# Design review: a minibinder for the iron-only hydrogenase system regulator

Target, the iron-only hydrogenase system regulator (possibly one domain of it): METRIAVIGIVVEEEESVELLNDILHEYRQHIIGRMGIPYPKKQVSIISIAVDAPQSIISALTGKIGKLKGISSKTAYQGKQA

Starting binder: SEQEDRAEFDRLSAQVAQALRERGWTDEDAQGFVASLRAFAESLVGEFGDAELLVVVLQALLDVIESQ

Predicted starting complex, target first:
């Protein structure tokens, strides 16, 4: 099955959703090739970058689950931009 | 080319830092975050051998920061 490399940028504005986000990331951990997060307590915002290498269906499922979380925004960029 | 990707990284990183400053981050905090992003992106480039990943990392973050 063909896999893709993508990076998911995540902004967390609600601390209550962090546990749920971590549960999702744990569920998909076998596809996560790297992650970086910096909490910014002064603004009560966390910014997280997740690199994934997975089939498109897995990336879509992951981003869909993240998209349901209250107080969390995400955007995904893919290796090999479309024209 | 790798040279083009690295130049684009520099351009996008300045945009990320500016977007954070517009949201109230100090210059010091914004520059520190960009430095951490560079280290993360460089590790991906080292693992996969594709400098485009520098751009992909910054584009995802710029997109999400600007969507708020």
């Amino acid at each position: 099955m063909e896999t893709r490399i993508a990076v998911i940028g995540i902004v967390v504005e609600e601390e209550e959703s962090v546990e749920l986000l971590n549960d999702i990331l744990h569920e998909y951990r076998q596809h996560i090739i790297g992650r970086m997060g910096i909490p910014y307590p002064k603004k009560q915002v966390s910014i997280i970058s997740i690199a994934v290498d997975a089939p498109q269906s897995i990336i879509s499922a992951l981003t869909g689950k993240i998209g349901k979380l209250k107080g969390i925004s995400s955007k995904t960029a893919y290796q090999g931009k479309q024209a | 080319s790798e040279q083009e990707d690295r130049a684009e990284f520099d351009r996008l990183s300045a945009q990320v830092a500016q977007a954070l400053r517009e949201r109230g981050w100090t210059d010091e905090d914004a520059q520190g975050f960009v430095a951490s992003l560079r280290a993360f992106a460089e590790s991906l480039v080292g693992e996969f051998g594709d400098a485009e990943l520098l751009v992909v990392v910054l584009q995802a973050l710029l997109d999400v920061i600007e969507s708020q």

All structures and outcomes here are computed predictions, not measurements.

## Trial 1: Binder position 47

Binding with arginine in place of Glu47 is predicted to worsen sharply. The glutamate, on helix 2, only grazes target Ile33, while arginine hydrogen-bonds to that residue's backbone. This added contact does not explain the loss. The starting binder remains the current lead.

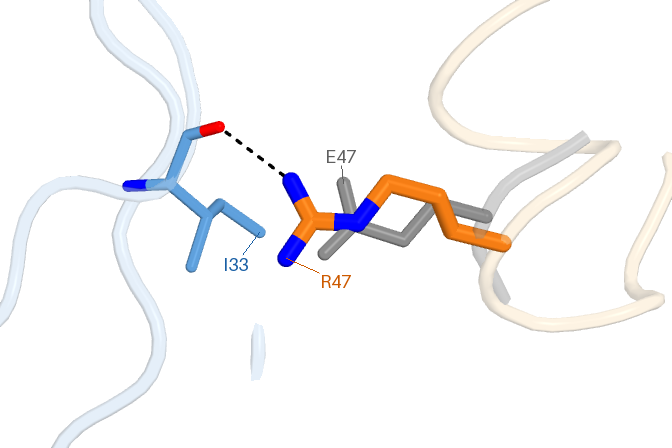
Arginine (orange) in place of Glu47 (gray), with target Ile33 (blue). Dashes in these pictures mark polar contacts in a single prediction; only those that persist from model to model count as bonds in the text.

## Trial 2: Binder positions 37 and 47

Introducing methionine in place of Leu37 and arginine in place of Glu47 is expected to lower binding greatly. On helix 2, methionine rests against target Met36 as leucine does, and arginine again bonds to the backbone of target Ile33. Binder Phe33 loses contact with Met36, though neither edit can be assigned the blame.

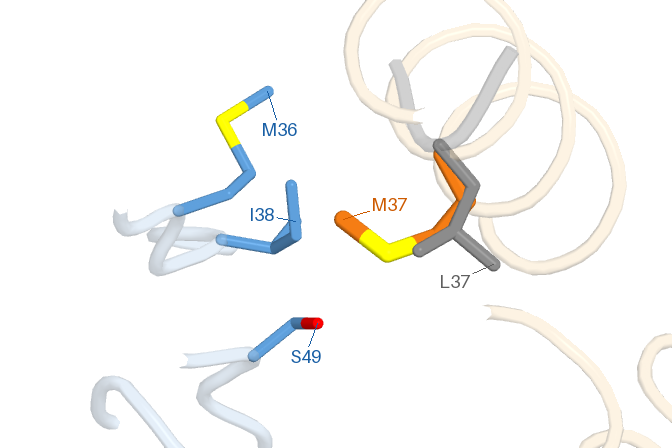
Methionine in place of Leu37, with target Met36, Ile38 and Ser49.

## Trial 3: Binder position 44

The edit is phenylalanine in place of Leu44, and predicted affinity falls steeply. The leucine, on helix 2, lies against target Ile33 and Ala51. The variant cannot be placed reliably on the target, perhaps because the ring is too bulky here.

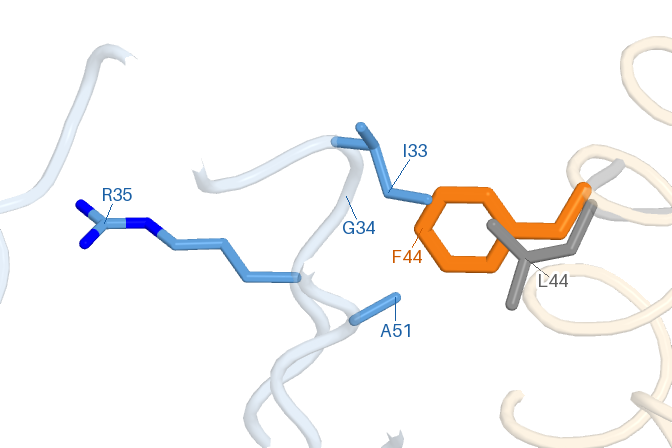
Phenylalanine in place of Leu44, overlaid on the earlier pose, with target Ile33 and Ala51.

## Trial 4: Binder positions 44 and 50

Given glycine in place of Leu44 and proline in place of Asp50, the binder is predicted to bind far less strongly. Glycine removes the side chain that meets target Ile33 and Ala51, and proline replaces a loop residue hydrogen-bonded to target Gln79. No dependable complex emerges, and either edit could be responsible.

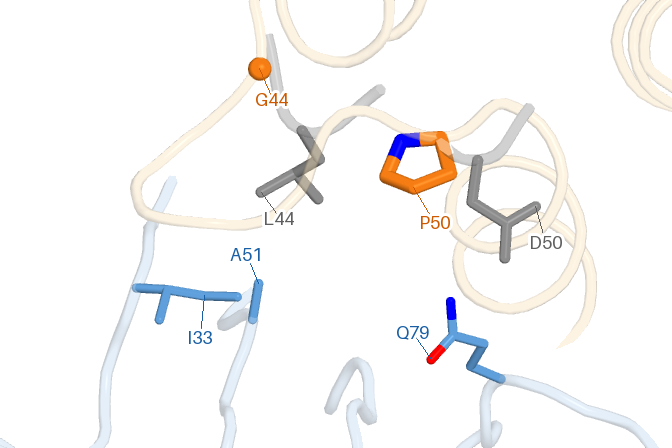
Glycine and proline in place of Leu44 and Asp50, overlaid on the earlier pose, with target Ile33, Ala51 and Gln79.

## Trial 5: Binder positions 47 and 48

Modelled binding with valine in place of Glu47 and isoleucine in place of Phe48 worsens greatly. Phe48 normally contacts target Ile5 and Ile33, while Glu47 only brushes Ile33. The new arrangement is uncertain, but adjacent beta-branched residues may unsettle helix 2.

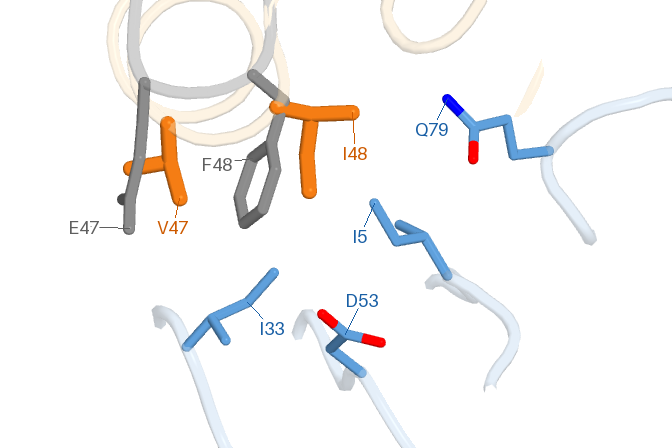
Valine and isoleucine in place of Glu47 and Phe48, overlaid on the earlier pose, with target Ile5 and Ile33.

## Trial 6: Binder position 40

Introducing glutamine in place of Phe40 is predicted to lower binding sharply. From helix 2, the ring covers target Gly34, Arg35, Met36 and Ser49. Glutamine keeps only Met36 and adds a hydrogen bond to the backbone of target Gly37, apparently too little compensation. Binder Phe33, Leu44 and Leu53 also lose contact with target Met36, Ala51 and Gln79, respectively.

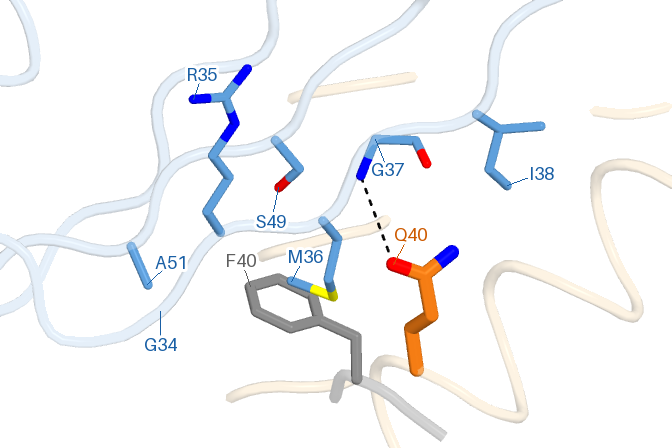
Glutamine in place of Phe40, with target Gly34, Arg35, Met36, Gly37 and Ser49.

## Trial 7: Binder position 52

This trial puts leucine in place of Glu52, and computed affinity is much worse. The glutamate, on helix 3, lies along target Gln79 and hydrogen-bonds to the backbone of Gly80. Leucine's side chain cannot form such bonds, which may matter, although its placement is unresolved.

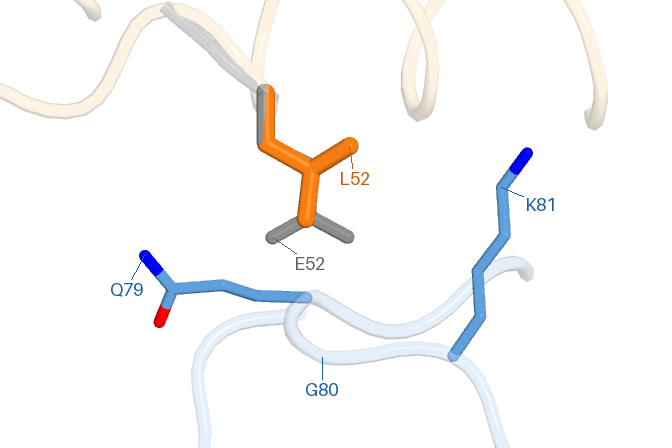
Leucine in place of Glu52, overlaid on the earlier pose, with target Gln79 and Gly80.

## Trial 8: Binder position 48

If the binder has aspartate in place of Phe48, it is expected to bind far less strongly. No trustworthy pose results. A charged group probably suits target Ile5 and Ile33 poorly compared with the nonpolar ring that touches them.

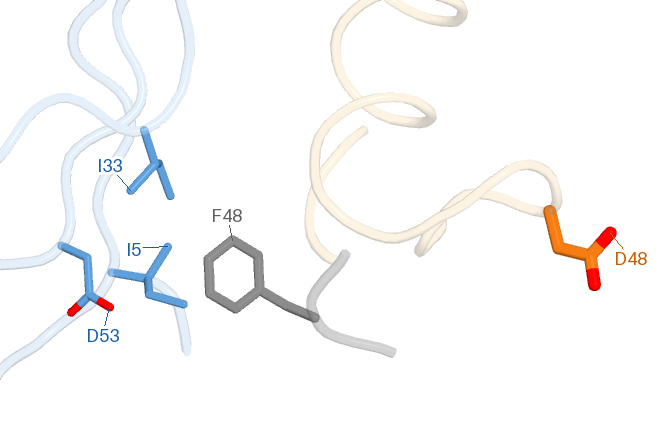
Aspartate in place of Phe48, overlaid on the earlier pose, with target Ile5, Ile33 and Asp53.

## Trial 9: Binder positions 25 and 63

Binding with aspartate in place of Trp25 and tryptophan in place of Asp63 is predicted to worsen severely. Loop residue Trp25 sits against target Tyr40 and Ile47, and Asp63 on helix 3 meets target Lys75. Lost aromatic packing or lost charge complementarity could contribute, but the variant's contacts are uncertain.

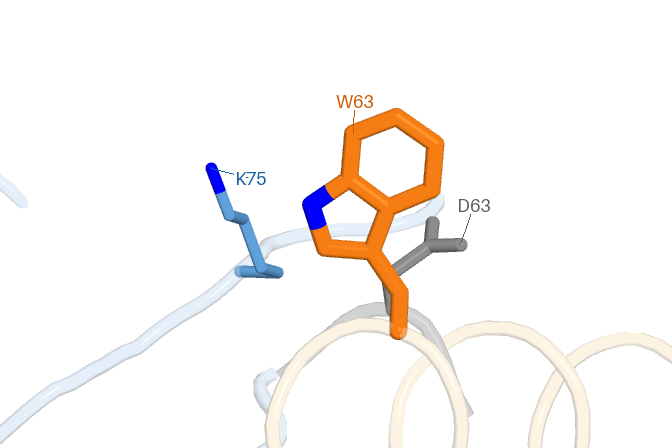
Tryptophan in place of Asp63, with target Lys75.

## Trial 10: Binder position 40

Introducing alanine in place of Phe40 lowers modelled binding greatly. The binder has no well-defined placement, and a methyl group presumably cannot replace the ring's coverage of target Gly34, Arg35, Met36 and Ser49.

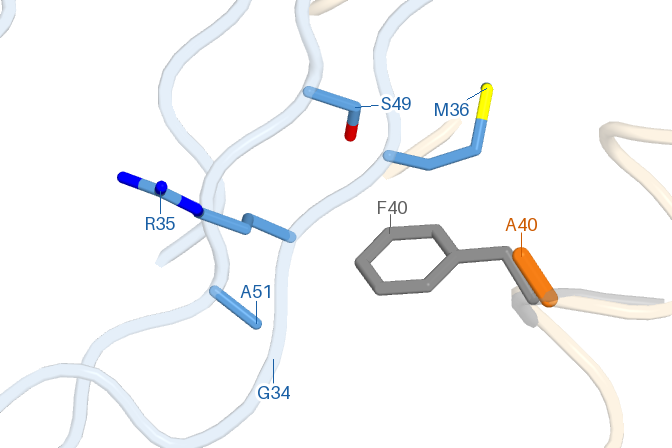
Alanine in place of Phe40, overlaid on the earlier pose, with target Gly34, Arg35, Met36 and Ser49.

## Trial 11: Binder positions 47 and 48

The edits are arginine in place of Glu47 and leucine in place of Phe48, and predicted affinity improves. Arginine turns a glancing contact with target Ile33 into a backbone hydrogen bond, while leucine only skims target Ile5 and Ile33, where phenylalanine packs.

This variant differs from trial 1 only by Leu48, so leucine makes the difference when arginine is present. The smaller side chain may accommodate arginine better, but it is untested alone. Both edits carry forward into the current lead.

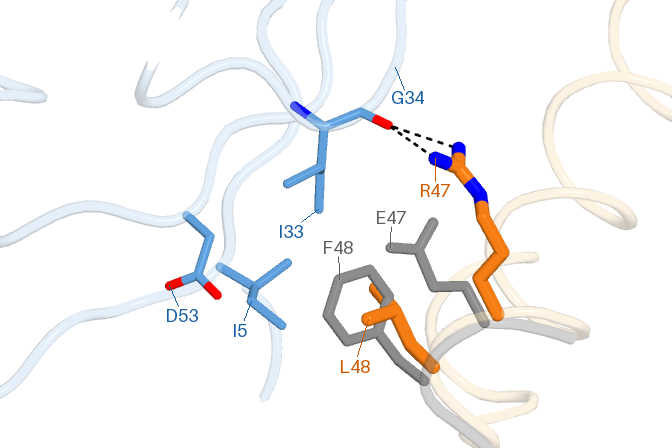
Arginine and leucine in place of Glu47 and Phe48, with target Ile5 and Ile33.

## Trial 12: Binder position 60

With leucine in place of Ala60, the current lead is predicted to bind far less strongly. The alanine, on helix 3, sits against target Val7. The variant has no reliable pose, possibly because a larger side chain holds the helix away from the target's strands.

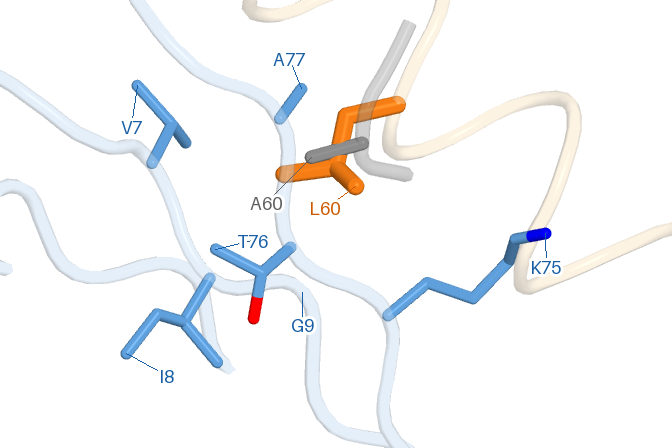
Leucine in place of Ala60, with target Val7, Gly9 and Ala77.

## Trial 13: Binder position 40

Computed binding with leucine in place of Phe40 worsens sharply. The new contacts cannot be assigned, but the result suggests that hydrophobicity is not enough. Target Gly34, Arg35, Met36 and Ser49 seem to favor a broad, flat ring.

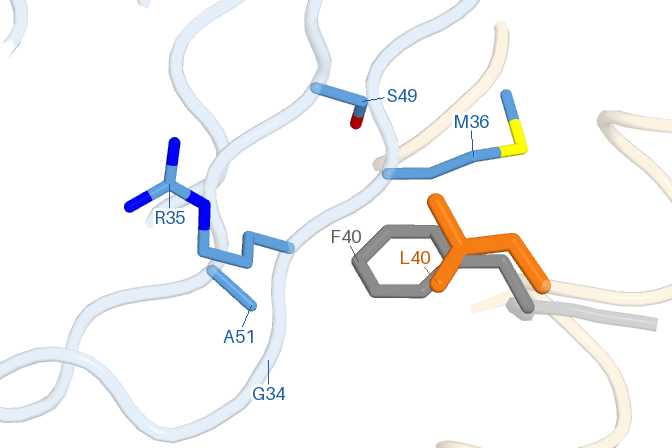
Leucine in place of Phe40, with target Gly34, Arg35, Met36 and Ser49.

## Trial 14: Binder positions 56 and 60

Introducing glycine in place of Val56 and aspartate in place of Ala60 is expected to lower binding steeply. Both original residues touch target Val7, and Val56 also meets target Ala77 and Tyr78. Glycine may loosen helix 3 and aspartate may bury a charge, but the complex is uncertain and the effects cannot be separated.

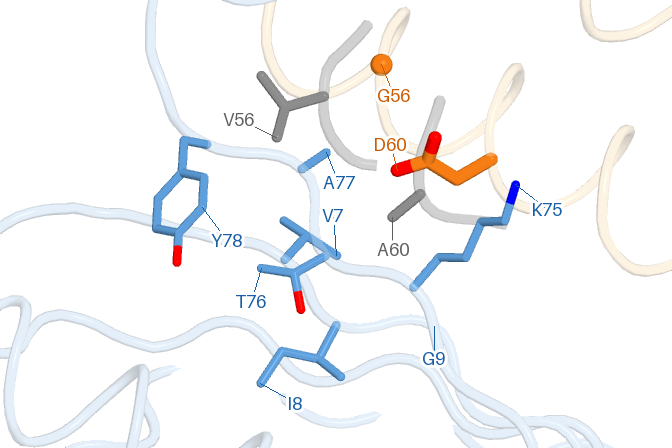
Glycine and aspartate in place of Val56 and Ala60, with target Val7, Ala77 and Tyr78.

## Trial 15: Binder positions 47 and 68

This trial puts tryptophan in place of Arg47 and histidine in place of Gln68, and predicted affinity drops greatly. The edits remove the arginine bonded to target Ile33 and the terminal glutamine resting on target Val11. Without a dependable structure, the cause stays open.

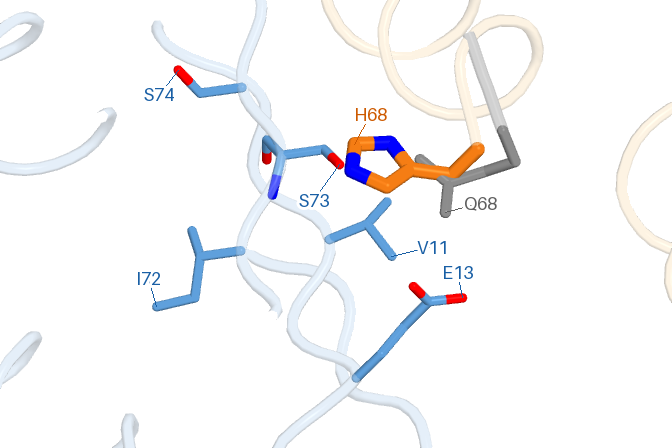
Histidine in place of Gln68, overlaid on the earlier pose, with target Val11 and Ser73.

## Trial 16: Binder positions 33 and 52

Given methionine in place of Phe33 and serine in place of Glu52, the binder is expected to bind less strongly. Methionine, on helix 2, keeps target Ile38 and Ile47 but loses Met36. Serine lacks the bond to target Gly80 and only grazes Gln79 and Gln82. Binder Leu61 and Ile65 also lose target Ser49 and Ile47, respectively, so the cost may be spread across the interface.

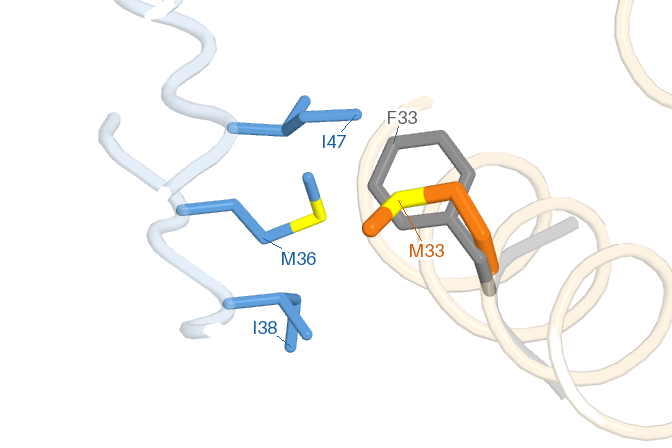
Methionine in place of Phe33, with target Met36, Ile38 and Ile47.

## Trial 17: Binder positions 40 and 60

Binding with isoleucine in place of Phe40 and leucine in place of Ala60 is predicted to worsen greatly. The ring over target Gly34 to Met36 and the small contact with target Val7 are both replaced, and no clear pose remains. Leu60 is already very costly alone, so isoleucine's share is unknown.

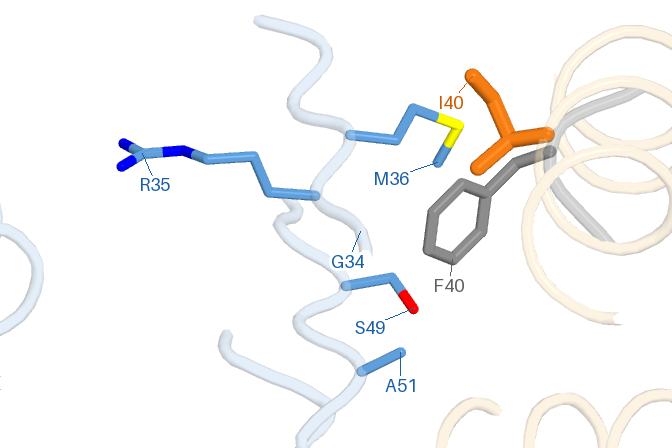
Isoleucine in place of Phe40, overlaid on the earlier pose, with target Gly34, Arg35, Met36 and Ser49.

## Trial 18: Binder position 52

Introducing histidine in place of Glu52 lowers computed binding sharply. Glutamate engages target Gln79 and Gly80, whereas histidine makes no lasting contact, suggesting that polarity alone is insufficient. Binder Asp29 also loses its salt bridge to target Lys42, and binder Val64 its contact with target Ile10.

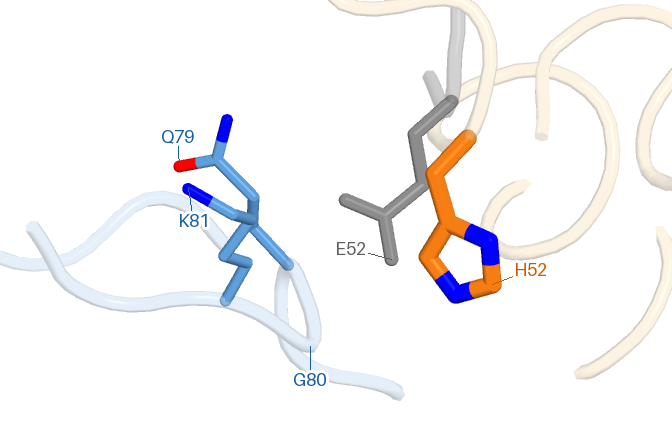
Histidine in place of Glu52, with target Gln79, Gly80 and Lys81.

## Trial 19: Binder position 37

The edit is methionine in place of Leu37, and predicted affinity improves. Leucine touches only target Met36, while the longer, flexible methionine also reaches Ile38 and Ser49, which plausibly explains the gain. Binder Gln59 picks up target Ala77, and binder Leu61 gives up Ser49. Methionine lacks this reach in trial 2, where Phe48 is present, so its benefit appears to depend on context. The edit joins the current lead.

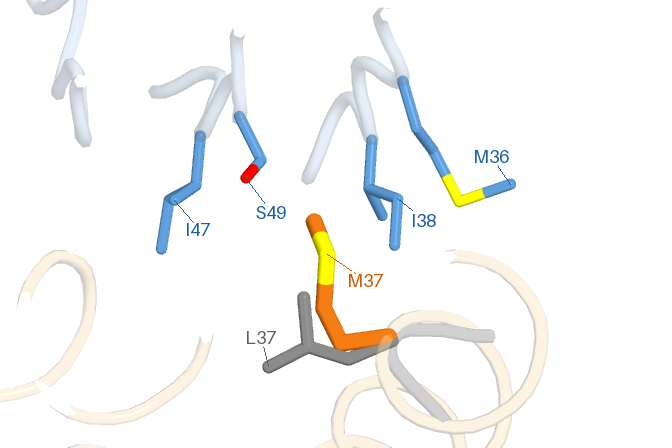
Methionine in place of Leu37, with target Met36, Ile38 and Ser49.

## What the predictions favor

The best design carries Met37, Arg47 and Leu48, has a confidently modelled interface, and is predicted to bind far better than the start.

Final binder: SEQEDRAEFDRLSAQVAQALRERGWTDEDAQGFVASMRAFAESLVGRLGDAELLVVVLQALLDVIESQ

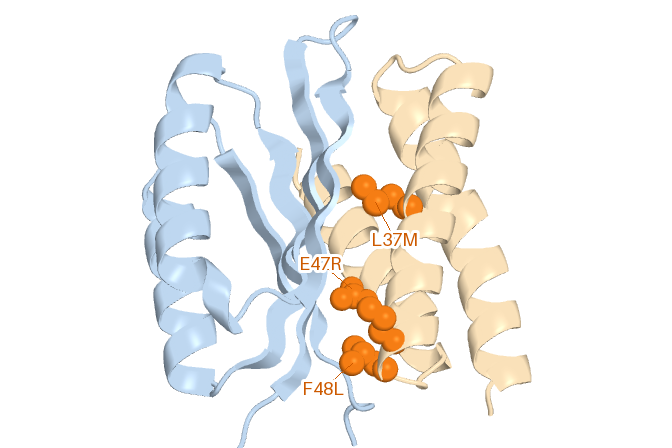
The final complex, with the target pale blue, the binder pale orange and side chains that differ from the start as orange spheres.

The predictions favor two largely nonpolar helical faces laid across the target's strands. On helix 2, the clearest preference is aromatic Phe40 over target Gly34 to Met36 and Ser49, where glutamine, alanine and leucine all fare much worse. Flexible Met37 and moderately sized Leu44 flank it, and Arg47 is favored alongside Leu48 but not Phe48. On helix 3, the models favor small Ala60 against target Val7, and Glu52 at target Gln79 and Gly80.

Binder Trp25, Phe33 and Val56 supply further nonpolar packing, and Asp50, Asp63 and Gln68 add contacts from polar residues, but all are tested only in paired edits. Binder Asp29, at target Tyr40 and Lys42, and binder Val64, spanning two target strands, are never varied.

The predictions argue against extra bulk at binder positions 44 and 60, negative charge at 48, and giving up the ring at 40 or the glutamate at 52.